# Substitutions in a minibinder against competence damage-inducible protein A

The target, competence damage-inducible protein A from Lachnospiraceae: MKIDRLLAEHQLLVTTAESCTGGLVASALVDIPGISDYFKEGYITYAPEAKEKILGVLPETISDYGVVSEQTAQEMAEGAAKQAHAGCAVATTGVAGPGGGTLKTPVGTVCFGCFVQGKIFSGTEHFTGTRSEIRHAAAAYAIAFLERCIIKTYGGTLCES

The starting design, a 68-residue minibinder: SDPSDEGLSPEEREERRERRRRRRSMHELIRLRNGLPSPYSAEEMREFREEYELTQLEPNEYMLTRKQ

The target site combines strand residues K119 to E125 with neighbouring helices and the loop residue L58. It offers hydrophobic side chains such as I120, F121 and F145, acidic ones such as E75 and E78, and basic ones such as R148 and K152.

Every structure and binding effect described here is computed, not measured. Each variant is made from, and compared with, the best design so far, called the parent. Substitutions are always in the binder.

## E61→D

Q: E61 lies in the second strand of the starting design, which has no reliable placement on the target. After E61→D, how well is this binder expected to bind?

A: Probably less well than before. Aspartate keeps the charge on a shorter side chain, but the placement remains uncertain, so no contacts explain the decline. The parent stays.

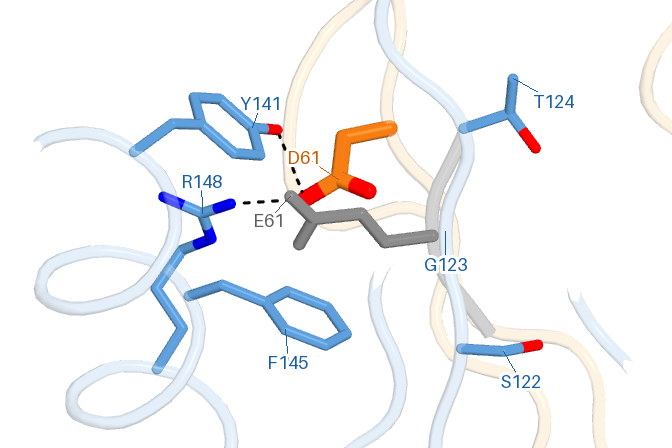
E61→D, with the old side chain in gray, the new one in orange and target residues, including Y141, F145 and R148, in blue. In every panel, a dashed line is a polar contact in that particular model; the text goes by what most predictions agree on, which may be fewer bonds.

## L57→Q and Y62→R

Q: Binder L57 and Y62 sit in the first and second strands, with no established contacts. Does the variant with L57→Q and Y62→R represent an improvement in binding?

A: No, a predicted regression, and it is dropped. Both positions become more polar, but without a dependable complex the cause is unknown.

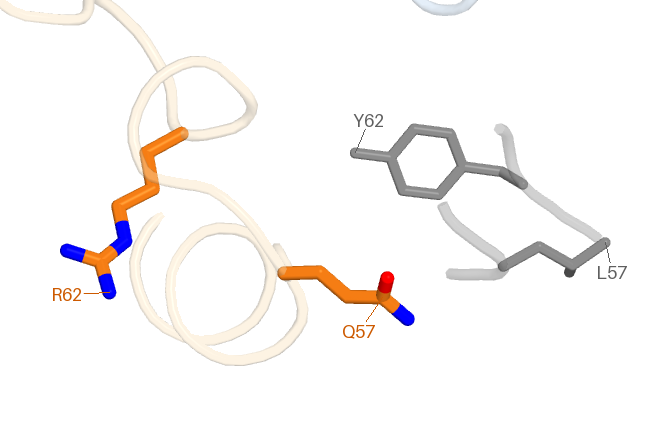
L57→Q and Y62→R, with the old binder laid onto the new pose and no target residue close enough to draw.

## R22→I and I30→L

Q: Both positions lie in the binder's first helix, with no known target partners. Is binding better after R22→I and I30→L, or not?

A: Not better; it is predicted to be about the same. Removing a charge and reshaping a hydrophobic side chain leaves the docking unresolved, and the parent is kept.

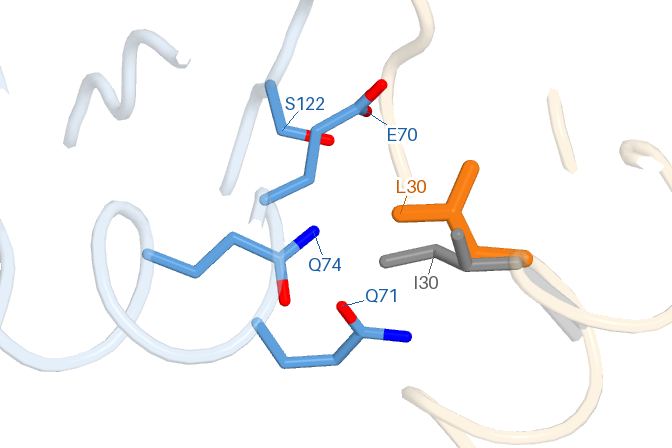
I30→L near target E70, Q71, Q74 and S122.

## R20→E, H27→R, R33→L and L57→Y

Q: None of these positions has defined contacts. Do R20→E, H27→R and R33→L in the first helix, with L57→Y in the first strand, make this a better binder?

A: No, a worse one by prediction. The variant finds no convincing position either, and no single substitution can be blamed. None is kept.

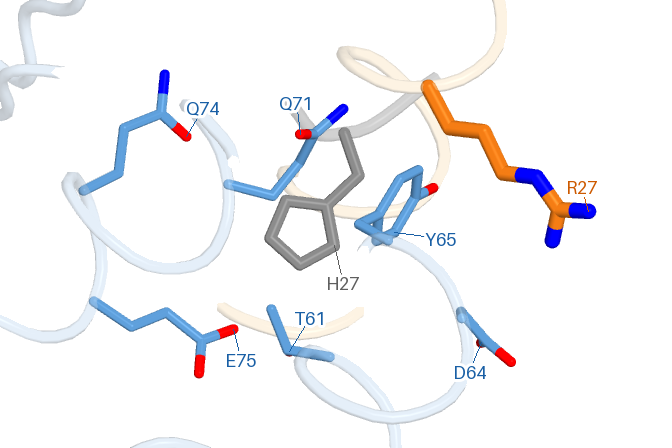
H27→R near target Y65, Q71 and E75.

## R19→Q, E28→D, Q56→E and E61→R

Q: Binder R19 and E28 are in the first helix, and Q56 and E61 in the strands, all without assignable contacts. Is complex formation favoured or disfavoured by R19→Q, E28→D, Q56→E and E61→R?

A: Disfavoured, as computed. The charges are redistributed, but the complex is still too uncertain to suggest a reason. The starting design remains the parent.

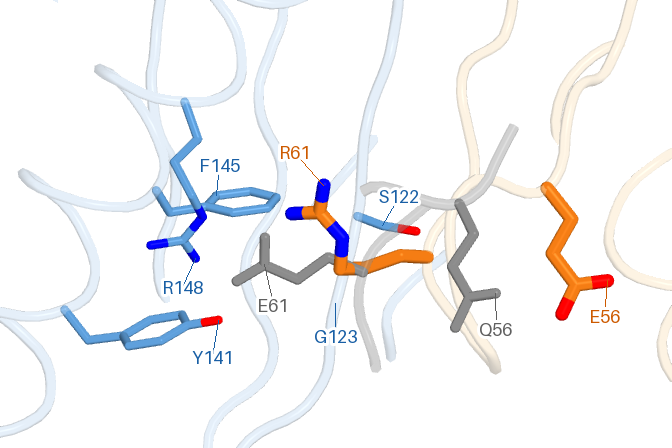
E61→R and Q56→E, with target Y141, F145 and R148.

## L57→I

Q: Binder L57, in the first strand, has no established partner. Is the L57→I variant predicted to be the better binder here?

A: Yes, predicted far better, and it becomes the parent. The binder now has a well-defined placement, with I57 resting against target F121 and K152. Isoleucine branches close to the backbone and generally suits strands, so it may steady this one while fitting against the aromatic ring and the lysine's hydrocarbon stem.

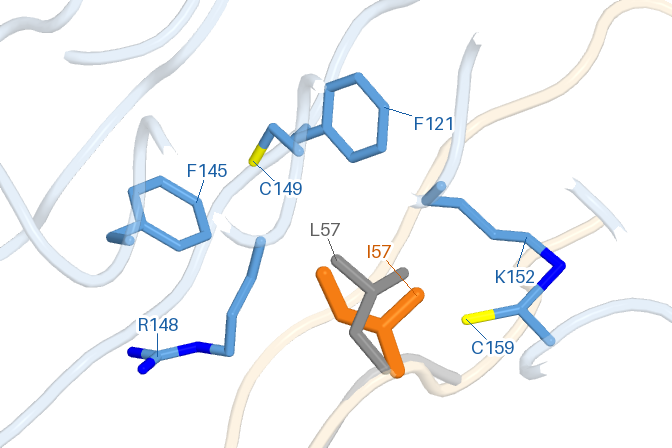
L57→I among target F121, F145, R148 and K152.

## E51→K

Q: E51, in the binder's second helix, makes no lasting contact with the target. After E51→K, how well is this binder expected to bind?

A: Probably far less well, so the parent stays. K51 has no steady partner either, but binder H27 loses its backbone hydrogen bond to target Q71, and binder E28 and I30 leave target Y65 and E70. The charge reversal may act indirectly, by disturbing how the first helix sits.

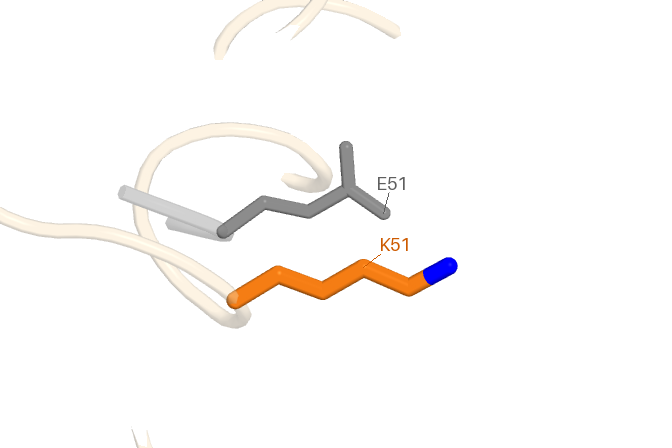
E51→K, with no target residue near enough to show.

## Y40→A

Q: Binder Y40 is a loop residue with no consistent target contact. Does the Y40→A variant represent an improvement in binding?

A: No, a large predicted regression, and it is discarded. A40 also lacks a partner, and the binder shifts. Its E15 gains a salt bridge to target K82 and its R19 reaches target G56 and L58, while contacts with target D64, Q71 and E75 are lost. The tyrosine ring may support the binder's own fold.

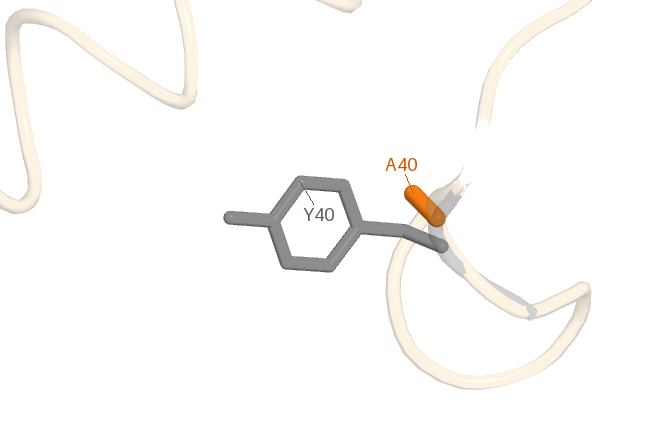
Y40→A, with the old binder superimposed on the new pose and no target residue within drawing range.

## I57→L and T65→V

Q: Binder I57 lies against target F121 and K152, while T65, in the binder's second strand, has no steady partner. Is binding better after I57→L and T65→V, or not?

A: Not. It is predicted to be far worse, and the parent stays. The defined placement disappears. Returning to leucine is the likely cause, given the earlier effect of L57→I alone, although T65→V may contribute.

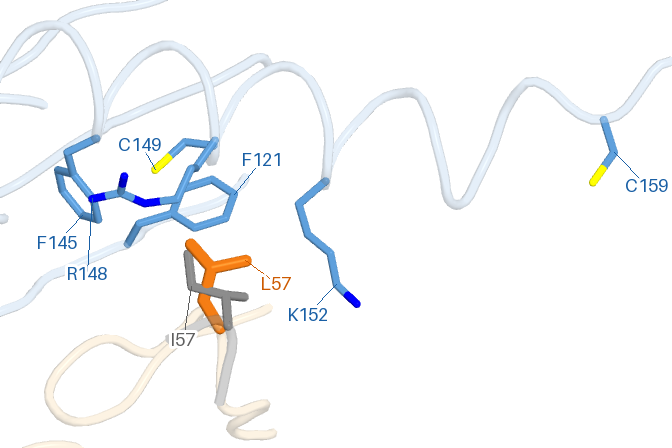
I57→L among target F121, F145, R148 and K152.

## Y62→L

Q: In the second strand, binder Y62 hydrogen-bonds backbone to backbone with target S122. Does Y62→L make this a better binder?

A: No, it is modelled as a worse one, so tyrosine stays. L62 keeps the backbone bond and binder R23 gains a hydrogen bond to the backbone of target G56, but binder I57 loses touch with target K152. Tyrosine, which favours strands more than leucine does, may hold this region in better shape.

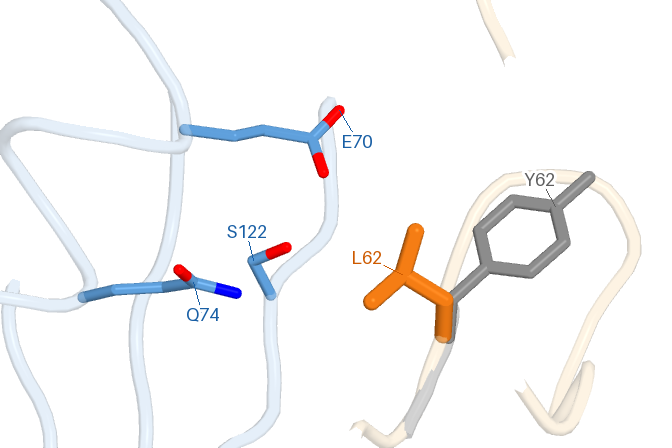
Y62→L near target E70, Q74 and S122.

## R33→V

Q: R33, in the binder's first helix, forms a salt bridge with target E70. Is complex formation favoured or disfavoured by R33→V?

A: Strongly disfavoured in the prediction, and the parent is retained. V33 has no stable target contact. The binder moves, gaining contacts with target G56, L58 and K82 and losing others with D64, Y65 and E75. The lost salt bridge may matter, but so may valine's poor fit to helices.

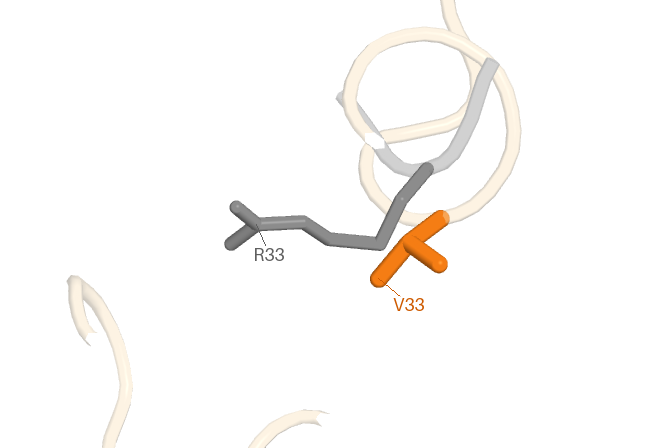
R33→V, with the old binder overlaid on the new pose and no target residue close enough to appear.

## S25→A and R33→H

Q: In the first helix, binder S25 has no steady partner, while R33 pairs with target E70. Is the variant with S25→A and R33→H predicted to be the better binder here?

A: Yes, predicted far better, and both substitutions carry forward. Neither new side chain holds the target. The binder shifts so that its R16 meets target L58 and its R19 hydrogen-bonds to the backbone of target G56. Some contacts with target D64, Q71 and E75 go, and binder D2 approaches the like-charged target E60.

R33→V also removes the salt bridge and causes a similar shift, so those changes alone explain neither outcome. Alanine may stabilise the helix, and histidine may suit it better than valine, but their effects cannot be separated.

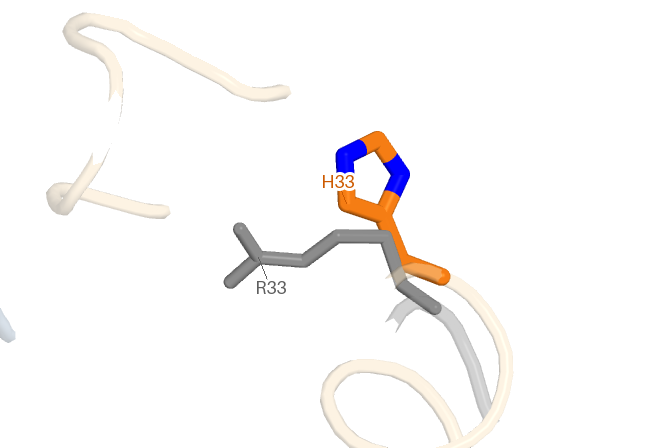
R33→H, with the old binder laid onto the new pose and no target residue near enough to draw.

## R16→L, N60→Q, Y62→D and T65→R

Q: Binder R16, in the first helix, touches target L58. Binder N60, in a loop, and Y62 form backbone hydrogen bonds with target T124 and S122, and binder T65 grazes target K119. After R16→L, N60→Q, Y62→D and T65→R, how well is this binder expected to bind?

A: Probably far less well, and the parent stays. No reliable complex remains. Aspartate is a poor strand former and asparagine often suits tight turns, so disrupted strand pairing is plausible, though no substitution is tested alone.

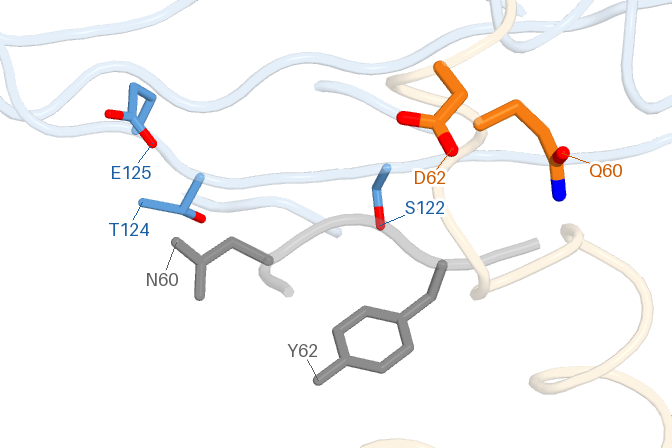
N60→Q and Y62→D, with the variant laid onto the earlier design's pose beside target S122, T124 and E125.

## S4→N, R16→K, M26→Y and E61→L

Q: The binder's loop residue S4 brushes target P59, its R16 meets target L58, and its helical M26 rests on target I120 and F121. Binder E61 hydrogen-bonds to target Y141, lies against F145 and forms a salt bridge with R148. Do S4→N, R16→K, M26→Y and E61→L represent an improvement in binding?

A: No, a large predicted regression, and none is kept. The docking becomes uncertain. Leucine cannot make glutamate's polar bonds, and a rigid tyrosine may crowd the space that methionine fills; either could contribute.

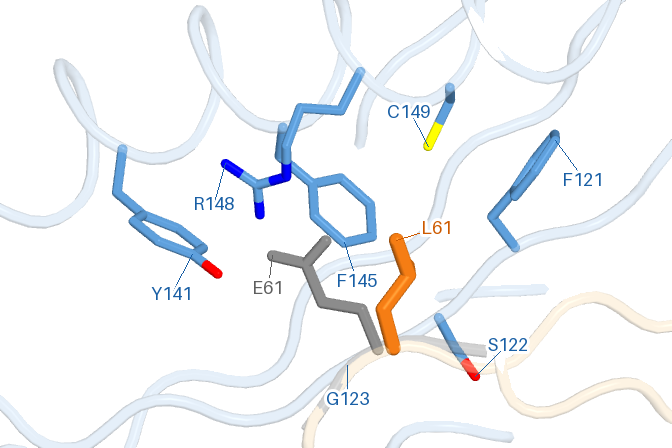
E61→L among target F121, Y141, F145 and R148.

## R22→I and E61→N

Q: Binder R22 forms a salt bridge with target E78 and leans on I120, while binder E61 engages target Y141, F145 and R148. Is binding better after R22→I and E61→N, or not?

A: Not. It is computed to be far worse, with no trustworthy placement, so the parent stays. Each substitution removes a charge used in a salt bridge, a plausible cause. R22→I also appears in an earlier neutral variant, but the parent there has no defined interface to lose.

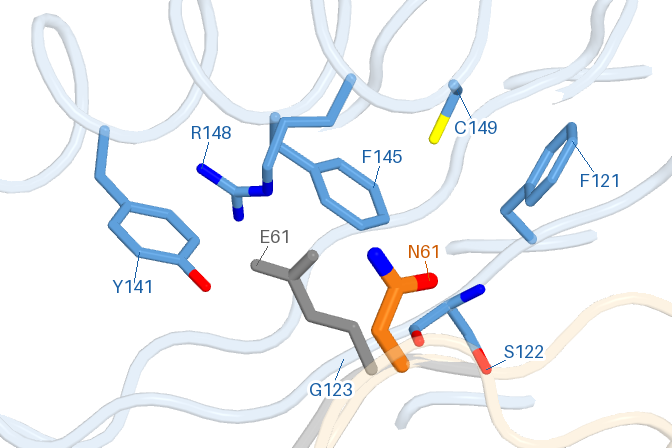
E61→N near target Y141, F145 and R148.

## R16→Q, T55→R, N60→D and E61→Q

Q: Binder R16 touches target L58, and T55, in the binder's first strand, just reaches target K152. Binder N60 pairs with the backbone of target T124, and binder E61 meets target Y141, F145 and R148. Do R16→Q, T55→R, N60→D and E61→Q make this a better binder?

A: No, a far worse one by prediction, with no settled position, and it is dropped. Glutamine at 61 cannot form the salt bridge, while binder D60 and R55 might be repelled by target E125 and K152, respectively. Their separate shares are unknown.

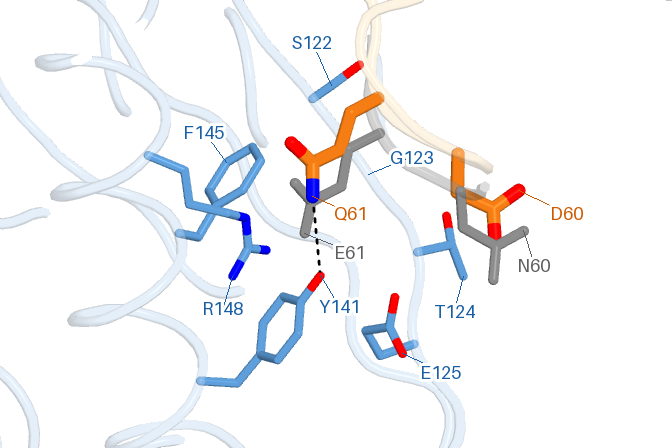
E61→Q and N60→D beside target T124, E125, Y141 and R148.

## D2→F, R19→I, L32→E and R46→A

Q: The binder's loop residue D2 sits near the like-charged target E60. Binder R19 hydrogen-bonds to the backbone of target G56, touches L58 and forms a salt bridge with E75. L32 and R46, in the binder's helices, lack steady partners. Is complex formation favoured or disfavoured by D2→F, R19→I, L32→E and R46→A?

A: Favoured, as predicted, and all are kept. Binder F2 now rests against target E60, and binder I19 against target L58 and E75, without arginine's polar bonds. Binder E32 and A46 make no lasting contact. Relief of charge repulsion and hydrophobic contact with target L58 are plausible reasons, but the gain belongs to the set.

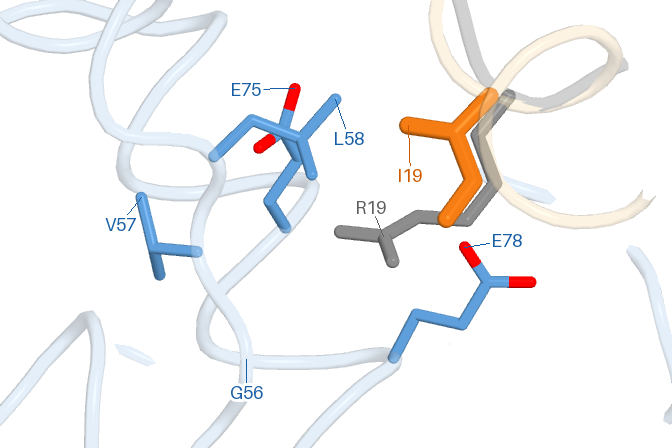
R19→I near target G56, L58, E75 and E78.

## The resulting design

The best design overall carries D2→F, R19→I, S25→A, L32→E, R33→H, R46→A and L57→I. It is predicted to bind far better than the start, with a confidently modelled interface.

Its sequence: SFPSDEGLSPEEREERREIRRRRRAMHELIREHNGLPSPYSAEEMAEFREEYELTQIEPNEYMLTRKQ

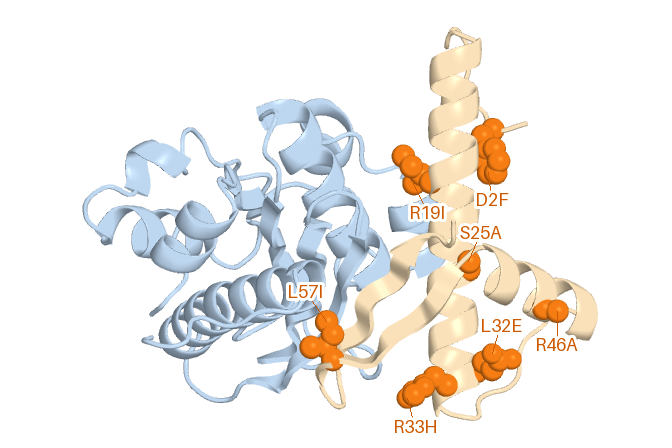
The whole final complex, with the target pale blue, the binder pale orange and side chains that differ from the start as orange spheres.

## What this target wants from a binder

The predictions favour a binder that pairs with the target's strand, through backbone hydrogen bonds from binder N60, Y62 and L64 to target T124, S122 and I120. The clearest side-chain preference is isoleucine over leucine at binder position 57, against target F121, R148 and K152. Tyrosine fares better than leucine at 62. Glutamate at 61 suits target Y141 and R148, and every variant replacing it fares worse, though most carry other substitutions too.

Along the first helix, the modelled interface places hydrophobic I19 on target L58 and M26 on target I120 and F121. Complementary charges surround them: binder R20, R22 and R23 meet target E60, E78 and E75, and binder E15 meets target K82. These pairings are not tested individually.

The predictions argue against neutralising the charges at binder positions 22 and 61 together, against valine at 33 and, more tentatively, against an acid beside target E60. They also favour keeping binder Y40 and E51, where single substitutions sharply reduce predicted binding even though neither residue steadily touches the target.